Q: The target is a putative pterin-4-alpha-carbinolamine dehydratase from Alphaproteobacteria.

Target sequence: MKNEPLDRSAIIAGLVPLKDWQLTPEDVLPQVIEKNYTFKDFNAAFGFMGRVALMAERANHHPEFHNRYRQVTIRWATHSVRGITALDLEMAKICDQLATDSGIKA

Starting nanobody, numbered sequentially along the chain: EVQLVESGGGLVQPGGSLRLSCAASGRTSSIDIMAWFRQAPGQEREFVAGIDLIEDSPLYADSVRGRFTNSRDNSKNTLYLQMNSLRAEDTAVYYCAALRVSDSRGSNRVEITPYWGQGTLVTVSS

Modelled complex:
Amino acid sequence: MKNEPLDRSAIIAGLVPLKDWQLTPEDVLPQVIEKNYTFKDFNAAFGFMGRVALMAERANHHPEFHNRYRQVTIRWATHSVRGITALDLEMAKICDQLATDSGIKA
Amino acid sequence: EVQLVESGGGLVQPGGSLRLSCAASGRTSSIDIMAWFRQAPGQEREFVAGIDLIEDSPLYADSVRGRFTNSRDNSKNTLYLQMNSLRAEDTAVYYCAALRVSDSRGSNRVEITPYWGQGTLVTVSS
């Protein structure tokens, strides 16, 4: 279940309720899902990253993220299966919830 | 300009069955995926089941696998969702969606454009 790579169509369907998460184009490897967040200030961006890190460690599933001032970019994929899994989509949803609690700007 | 009309919702007892239908019309040739989503009160809309129209392959959320079966009638441009062994937690408004997927080689962006039906209410209660 959590460790099986999803077909591309399943990834796309799973992304529909997730706002502004982007999937890499079909001919680009490795496949990842990615979202850029902008927060009101650096304190909010850094706090958000800390909250994501804690949830990632609890899930034993870690993202790539990059921070530039009040912007945070997060990428999810499951390297062990060389694809995207249901856990990646679940973590993306958790990121959105944490971002809302952290006071993001759209 | 894709139009979707759902039907088949209603009240059913736990353990019962319902069959939902989604009739698609308009410019359906650009649609890559047809799918069912559901939304219970106070919850976000979630994926339930669908079909990849290019590969003609079914897709299911884990929560419904083995209980729900989707199928398609190509001659009528209709997607069906057979829901068996219904439980109270399946109560929701069920939406049909048609997804157009734009994939550009010169961009890191995959655009997903959903077209939604009006929804059909499914209530599972004693």
């Amino acid at each position: 279940m959590k460790n099986e790579p999803l077909d591309r169509s399943a990834i796309i369907a799973g992304l529909v309720p997730l706002k502004d998460w982007q999937l890499t184009p079909e001919d680009v490897l490795p496949q990842v899902i990615e979202k850029n967040y902008t927060f009101k200030d650096f304190n909010a961006a850094f706090g958000f990253m800390g909250r994501v890190a804690l949830m990632a460690e609890r899930a034993n599933h870690h993202p790539e993220f990059h921070n530039r001032y009040r912007q945070v970019t997060i990428r999810w994929a499951t390297h062990s299966v060389r694809g995207i899994t249901a856990l990646d989509l679940e973590m993306a949803k958790i990121c959105d919830q944490l971002a809302t609690d952290s006071g993001i700007k759209a | 300009e894709v139009q979707l009309v759902e039907s088949g919702g209603g009240l059913v007892q736990p353990g019962g069955s319902l069959r939902l239908s989604c009739a698609a019309s308009g410019r359906t040739s650009s649609i890559d995926i047809m799918a069912w989503f559901r939304q219970a009160p106070g919850q976000e809309r979630e994926f339930v089941a669908g079909i990849d129209l290019i590969e003609d392959s079914p897709l299911y959320a884990d929560s419904v696998r083995g209980r729900f079966t989707n199928s398609r009638d190509n001659s009528k441009n209709t997607l069906y969702l057979q829901m068996n062994s219904l439980r109270a937690e399946d109560t929701a408004v069920y939406y049909c969606a048609a997804l157009r997927v734009s994939d550009s080689r010169g961009s890191n962006r995959v655009e997903i454009t959903p077209y939604w039906g009006q929804g059909t209410l499914v209530t599972v209660s004693s």

A: The structures and binding changes are all computed, not measured, and reflect how a prediction model judges each variant's interface.

Q: With that nanobody as the baseline, what happens with tyrosine in place of Leu99, glycine in place of Asp103 and serine in place of Val110, all in CDR3?

A: Computed binding goes down sharply, and the model cannot place the binder reliably. In the baseline, Leu99 rests on target Val16 and Val110 on target Leu23, while Asp103 forms a salt bridge with target Arg8 and a hydrogen bond to the backbone of target Glu26. Any of the three replacements could be responsible.

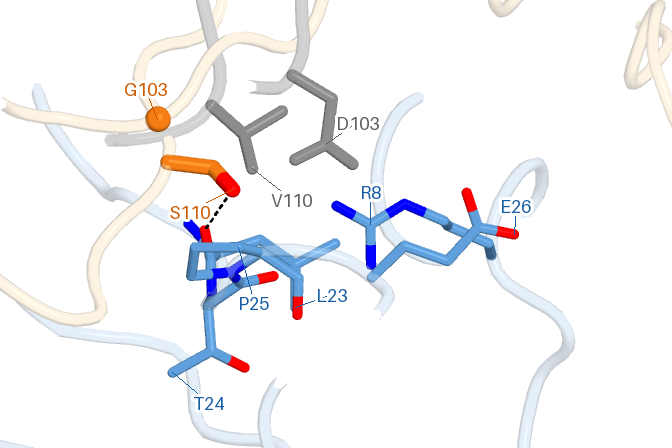
Serine in place of Val110 and glycine in place of Asp103 near target Arg8, Leu23 and Glu26, with old side chains gray, new ones orange and target residues blue. In every panel, a dashed line is a polar contact in that particular model; only those that persist from model to model count as bonds in the text.

Q: What about leucine in place of Ile112, also in CDR3?

A: The modelled interaction gets much weaker. Ile112 lies against Ile12 and Leu15 on a target helix, and with leucine no dependable pose emerges. Leucine is the same size but branches farther from the backbone, so shape seems to matter here.

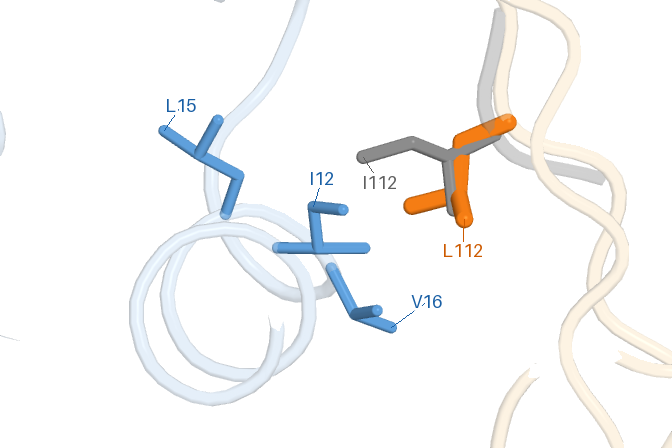
Leucine in place of Ile112, beside target Ile12, Leu15 and Val16.

Q: And methionine in place of Ile112?

A: This is also expected to reduce affinity greatly, again leaving the pose uncertain. Methionine is hydrophobic but long and flexible, and may not reproduce isoleucine's compact fit against the helix.

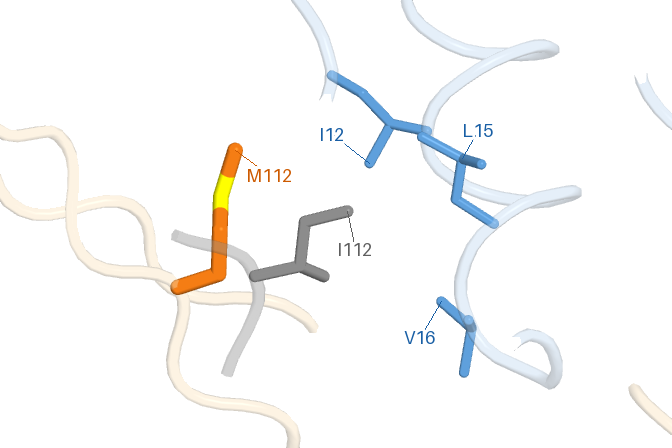
Methionine in place of Ile112, overlaid on the baseline pose near target Ile12, Leu15 and Val16.

Q: How does a design fare with phenylalanine in place of Leu59 in CDR2, plus alanine in place of Leu99 and tryptophan in place of Arg109 in CDR3?

A: Computed binding goes up, and this becomes the baseline. Arg109 only grazes the target, whereas tryptophan spreads across target Gln22, Leu23, Thr24, Val32, Glu34 and Arg75. Its broad ring can cover both nonpolar groups and the carbon stems of polar side chains. Phe59 keeps leucine's contacts with target Ser9 and Ala10 and adds Ala13, while Ala99 largely withdraws from target Val16.

Elsewhere, binder Phe37 reaches target Pro17, binder Val110 reaches target Pro25, and binder Glu44 gains a salt bridge with target Lys93. Binder Asp103 loses its bridge to target Arg8, but also escapes the like charge of target Glu26. This comparison cannot divide the credit among the replacements.

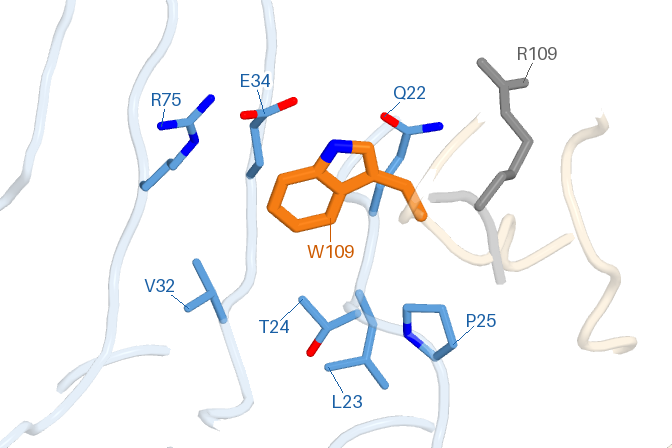
Tryptophan in place of Arg109, with target Gln22, Leu23, Thr24, Val32, Glu34 and Arg75.

Q: What does lysine in place of Asp52 do in CDR2?

A: It makes the modelled interaction weaker. Asp52 both touches target Ser9 and hydrogen-bonds to it, and lysine keeps only the touch. A short carboxylate probably suits the serine better than a long, positive side chain.

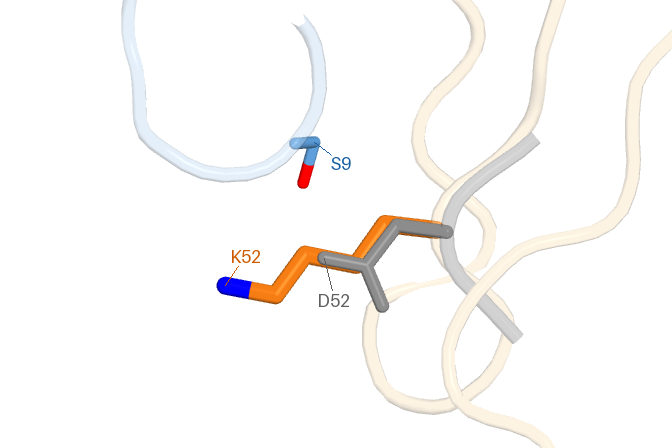
Lysine in place of Asp52, next to target Ser9.

Q: And arginine in place of Asp52?

A: Computed binding goes down here too. Arginine makes no hydrogen bond to target Ser9 and hardly reaches it. Both replacements change length and charge together, so either property could underlie the loss.

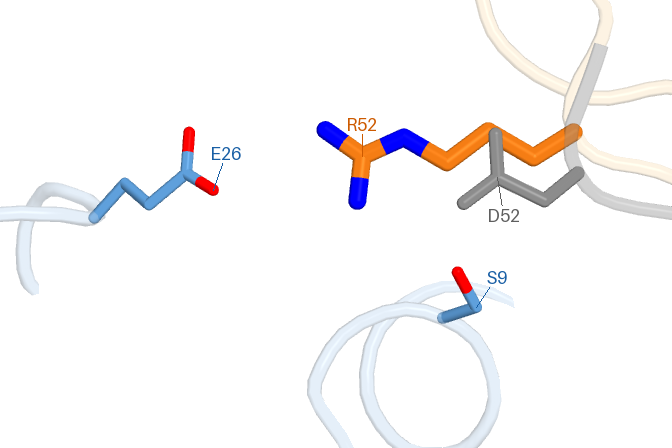
Arginine in place of Asp52, with target Ser9 and Glu26.

Q: What follows from tyrosine in place of Val101 in CDR3?

A: A large drop in computed binding, with no trustworthy pose. Val101 sits against target Ile12, and a bulky ring may not fit where that small hydrophobic side chain does.

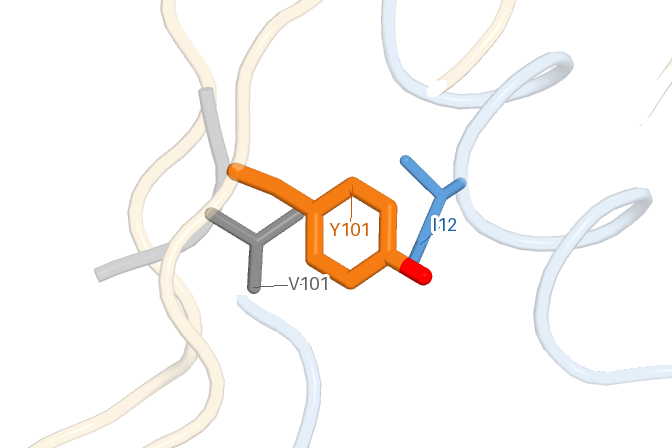
Tyrosine in place of Val101, near target Ile12.

Q: How about leucine in place of Ala97, at the base of CDR3?

A: That is expected to reduce affinity. Leucine presses on target Val16, which alanine only brushes, but binder Phe37 loses its own contact with Val16, and binder Trp109 comes away from target Val32 and Arg75. The extra bulk appears to gain one contact by displacing others.

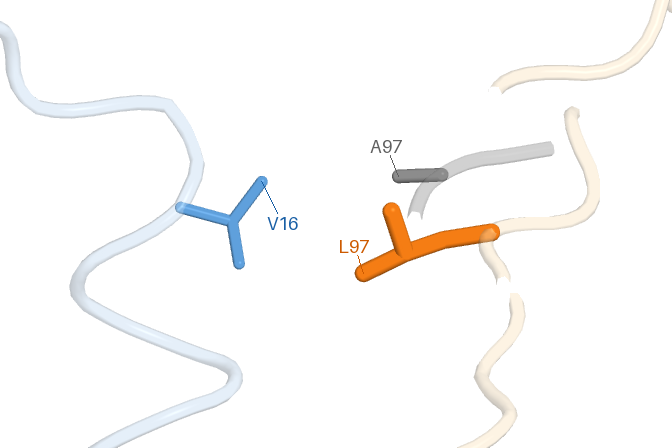
Leucine in place of Ala97, beside target Val16.

Q: What if CDR3 has isoleucine in place of Val101, threonine in place of Ser104 and phenylalanine in place of Ile112?

A: The modelled interaction gets far weaker, and the binder's placement becomes unreliable. In the baseline, Val101 and Ile112 both meet target Ile12, and Ser104 skims target Gln22. All three side chains grow, so crowding is plausible, although no single replacement can be blamed.

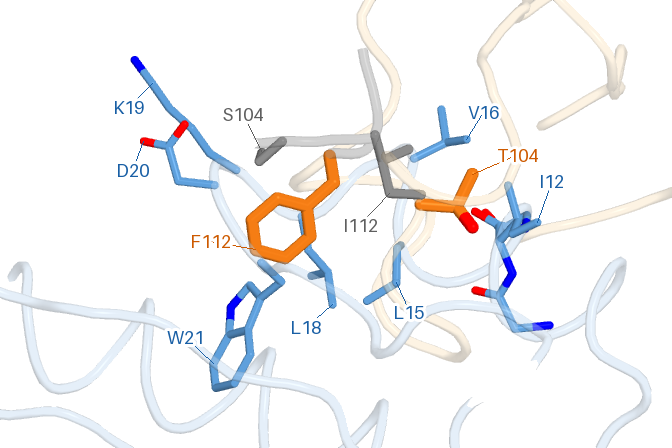
Phenylalanine in place of Ile112 and threonine in place of Ser104, overlaid on the baseline pose near target Ile12, Leu15, Val16 and Trp21.

Q: What does asparagine in place of Phe59 do?

A: Computed binding falls steeply. Of the three target residues under the ring, Ser9, Ala10 and Ala13, asparagine retains only Ala10, and binder Asp52 loses its hydrogen bond to Ser9. These small helix residues seem to offer a flat surface that a ring covers much better than a small amide.

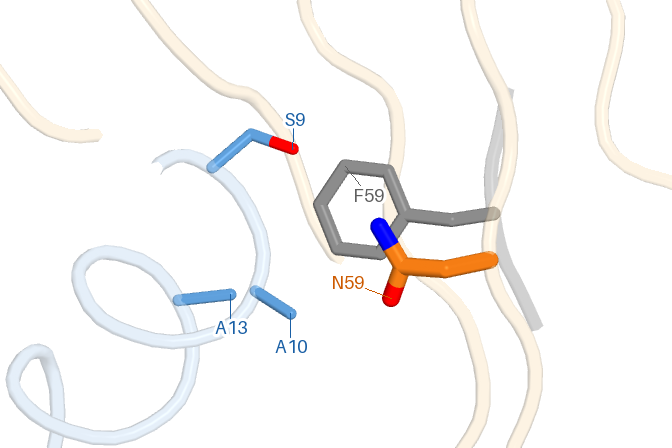
Asparagine in place of Phe59, facing target Ser9, Ala10 and Ala13.

Q: And glycine in place of Asn108 in CDR3?

A: The modelled interaction gets stronger, and this design is the new baseline. Asparagine lightly touches target Leu23, Thr24 and Pro25, and glycine only Pro25, so contacts do not explain the gain. Glycine's backbone freedom may help the loop settle beside binder Trp109.

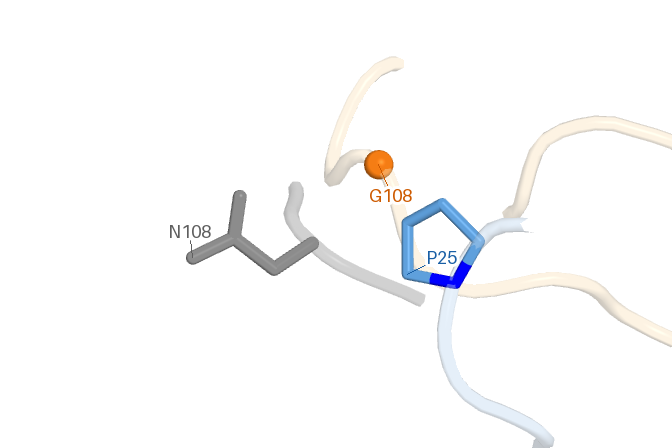
Glycine in place of Asn108, near target Pro25.

Q: How does valine in place of Ile112 compare?

A: Computed binding stays about the same, so the baseline keeps isoleucine. Valine holds on to target Leu15 and Val16 but lets go of Ile12. Binder Glu44 gains a hydrogen bond to target Gln97 and binder Trp109 reaches target Pro25, while binder Glu111 comes near the like charge of target Asp20. Unlike leucine and methionine, valine shares isoleucine's branch at the beta carbon, next to the backbone, which may be why it is tolerated.

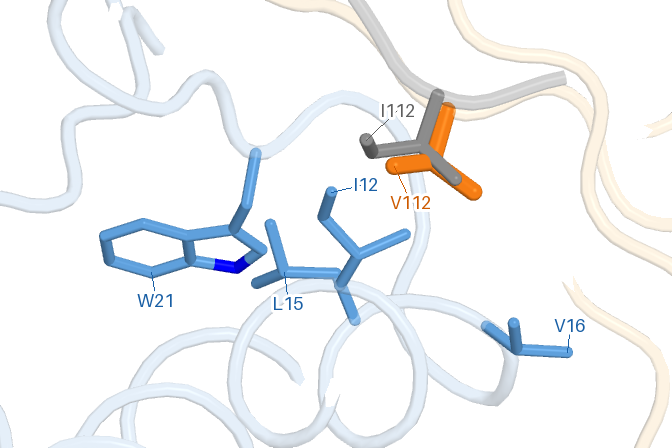
Valine in place of Ile112, with target Ile12, Leu15, Val16 and Trp21.

Q: What about glutamine in place of Val110?

A: It is expected to enhance affinity, and it joins the baseline. The backbone hydrogen bond between this position and target Leu23 remains, while the longer, polar side chain hydrogen-bonds to target Arg8 and lies against target Pro25. Valine's side chain cannot form such a bond, which likely explains part of the gain. Binder Ile33 also reaches target Ala13, and binder Glu44 hydrogen-bonds to target Gln97.

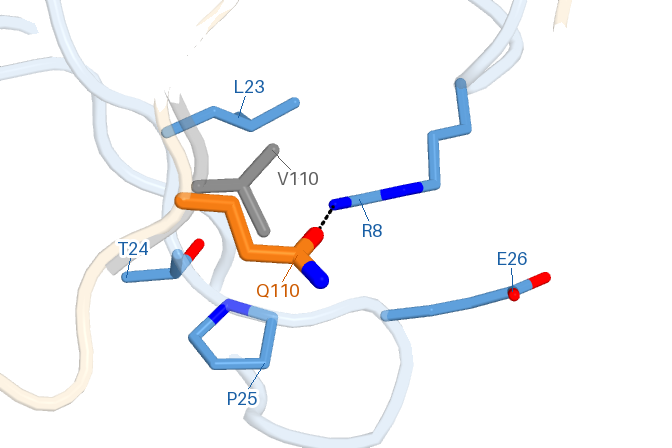
Glutamine in place of Val110, with target Arg8, Leu23 and Pro25.

Q: Does threonine in place of Ser57 in CDR2 matter?

A: The modelled interaction is essentially unchanged, and serine stays. Neither side chain makes a consistent contact with the target, so the extra methyl group has little to act on.

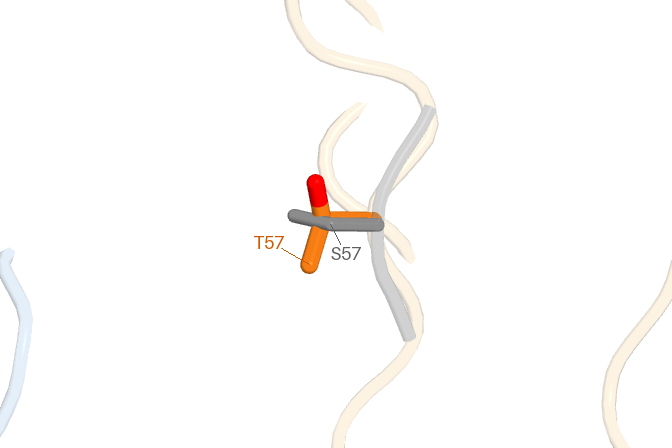
Threonine in place of Ser57, with no target residue close enough to show.

Q: What happens with valine in place of Asp52, together with threonine in place of Ser107 and arginine in place of Pro114 in CDR3?

A: Computed binding goes down a long way, and no convincing pose remains. Valine's side chain cannot supply Asp52's hydrogen bond to target Ser9, and arginine puts a charge where Pro114 meets hydrophobic target Val16. Ser107 has only a faint contact with target Gln22. The first two replacements look the likelier causes, but their effects cannot be separated.

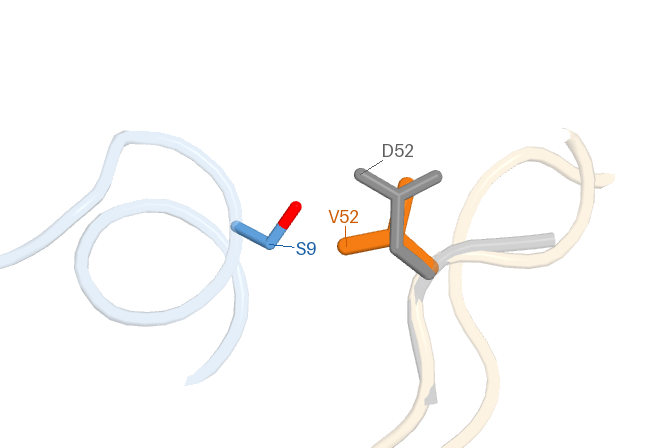
Valine in place of Asp52, overlaid on the baseline pose beside target Ser9.

Q: And leucine in place of Ala99, restoring the starting residue?

A: The modelled interaction gets weaker. Leucine regains firm contact with target Val16, but binder Ile33, Phe37 and Glu44 lose their contacts with target Ala13, Pro17 and Gln97, respectively. This isolates a benefit of alanine in the current baseline. As at binder position 97, a small side chain seems to let the surrounding surface sit closer.

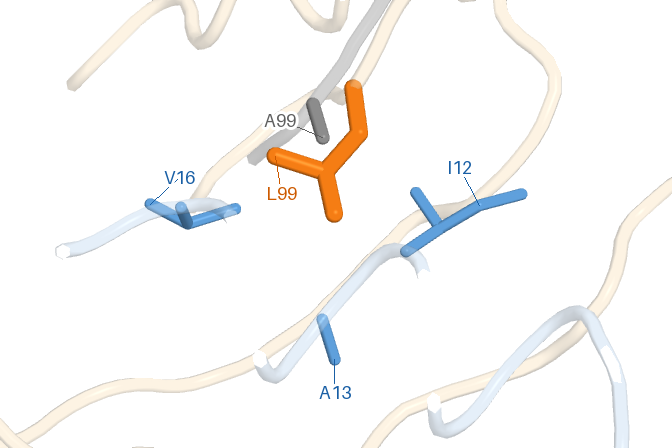
Leucine in place of Ala99, near target Ile12, Ala13 and Val16.

Q: How does a design do with isoleucine in place of Phe59, aspartate in place of Glu111 and valine in place of Ile112?

A: This combination is expected to reduce affinity, so the baseline stands. Ile59 meets target Ser9 and Ala10 but misses Ala13, which binder Ile33 also loses. Asp111 hydrogen-bonds to target Gln22 and binder Arg105 moves against it, but binder Ser104 loses its own bond to that residue. Val112 touches target Ile12, Leu15 and Val16. Since valine alone makes little difference in an earlier baseline, suspicion falls on the other two replacements without singling out either.

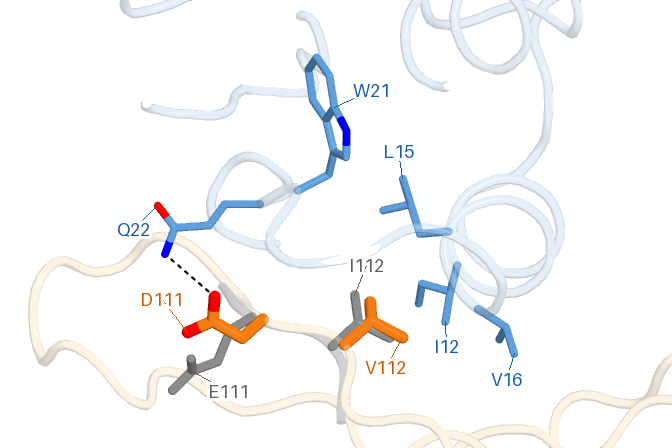
Valine in place of Ile112 and aspartate in place of Glu111, with target Ile12, Leu15, Val16 and Gln22.

Q: Which design is best overall?

A: The one that carries Phe59, Ala99, Gly108, Trp109 and Gln110. Its modelled interaction is much stronger than the starting nanobody's, and its interface is predicted with confidence.

Final sequence: EVQLVESGGGLVQPGGSLRLSCAASGRTSSIDIMAWFRQAPGQEREFVAGIDLIEDSPFYADSVRGRFTNSRDNSKNTLYLQMNSLRAEDTAVYYCAAARVSDSRGSGWQEITPYWGQGTLVTVSS

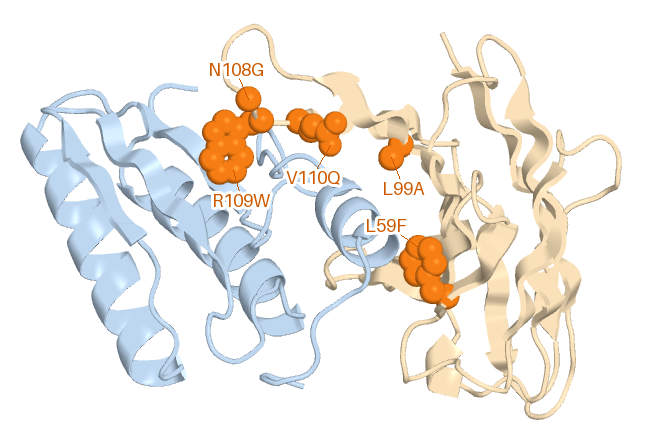
The final complex, with the target pale blue, the binder pale orange and side chains that differ from the start as orange spheres.

Q: What does this target want from a binder?

A: The predictions favor close hydrophobic cover of the target's surface from Ser9 to Pro17. On the binder, that means an aromatic ring at 59, a compact side chain such as valine at 101, and isoleucine or valine at 112, supported by Ile33, Pro114 and the framework's Phe37, Phe47 and Trp116. Alanines at 97 and 99 appear to leave room for that fit.

Beside this patch, the favored binder lays Trp109 over the target's Gln22 to Thr24 loop and the neighboring strands, with glycine just before it. Polar contacts complete the interface: binder Asp52 to target Ser9, binder Gln110 to target Arg8 and the Leu23 backbone, binder Ser104 to target Gln22, and binder Glu44 to target Lys93 and Gln97.

On the binder, the predictions argue against leucine at 97 or 99, tyrosine at 101, leucine or methionine at 112, a small polar residue like asparagine at 59, and long positive side chains at 52.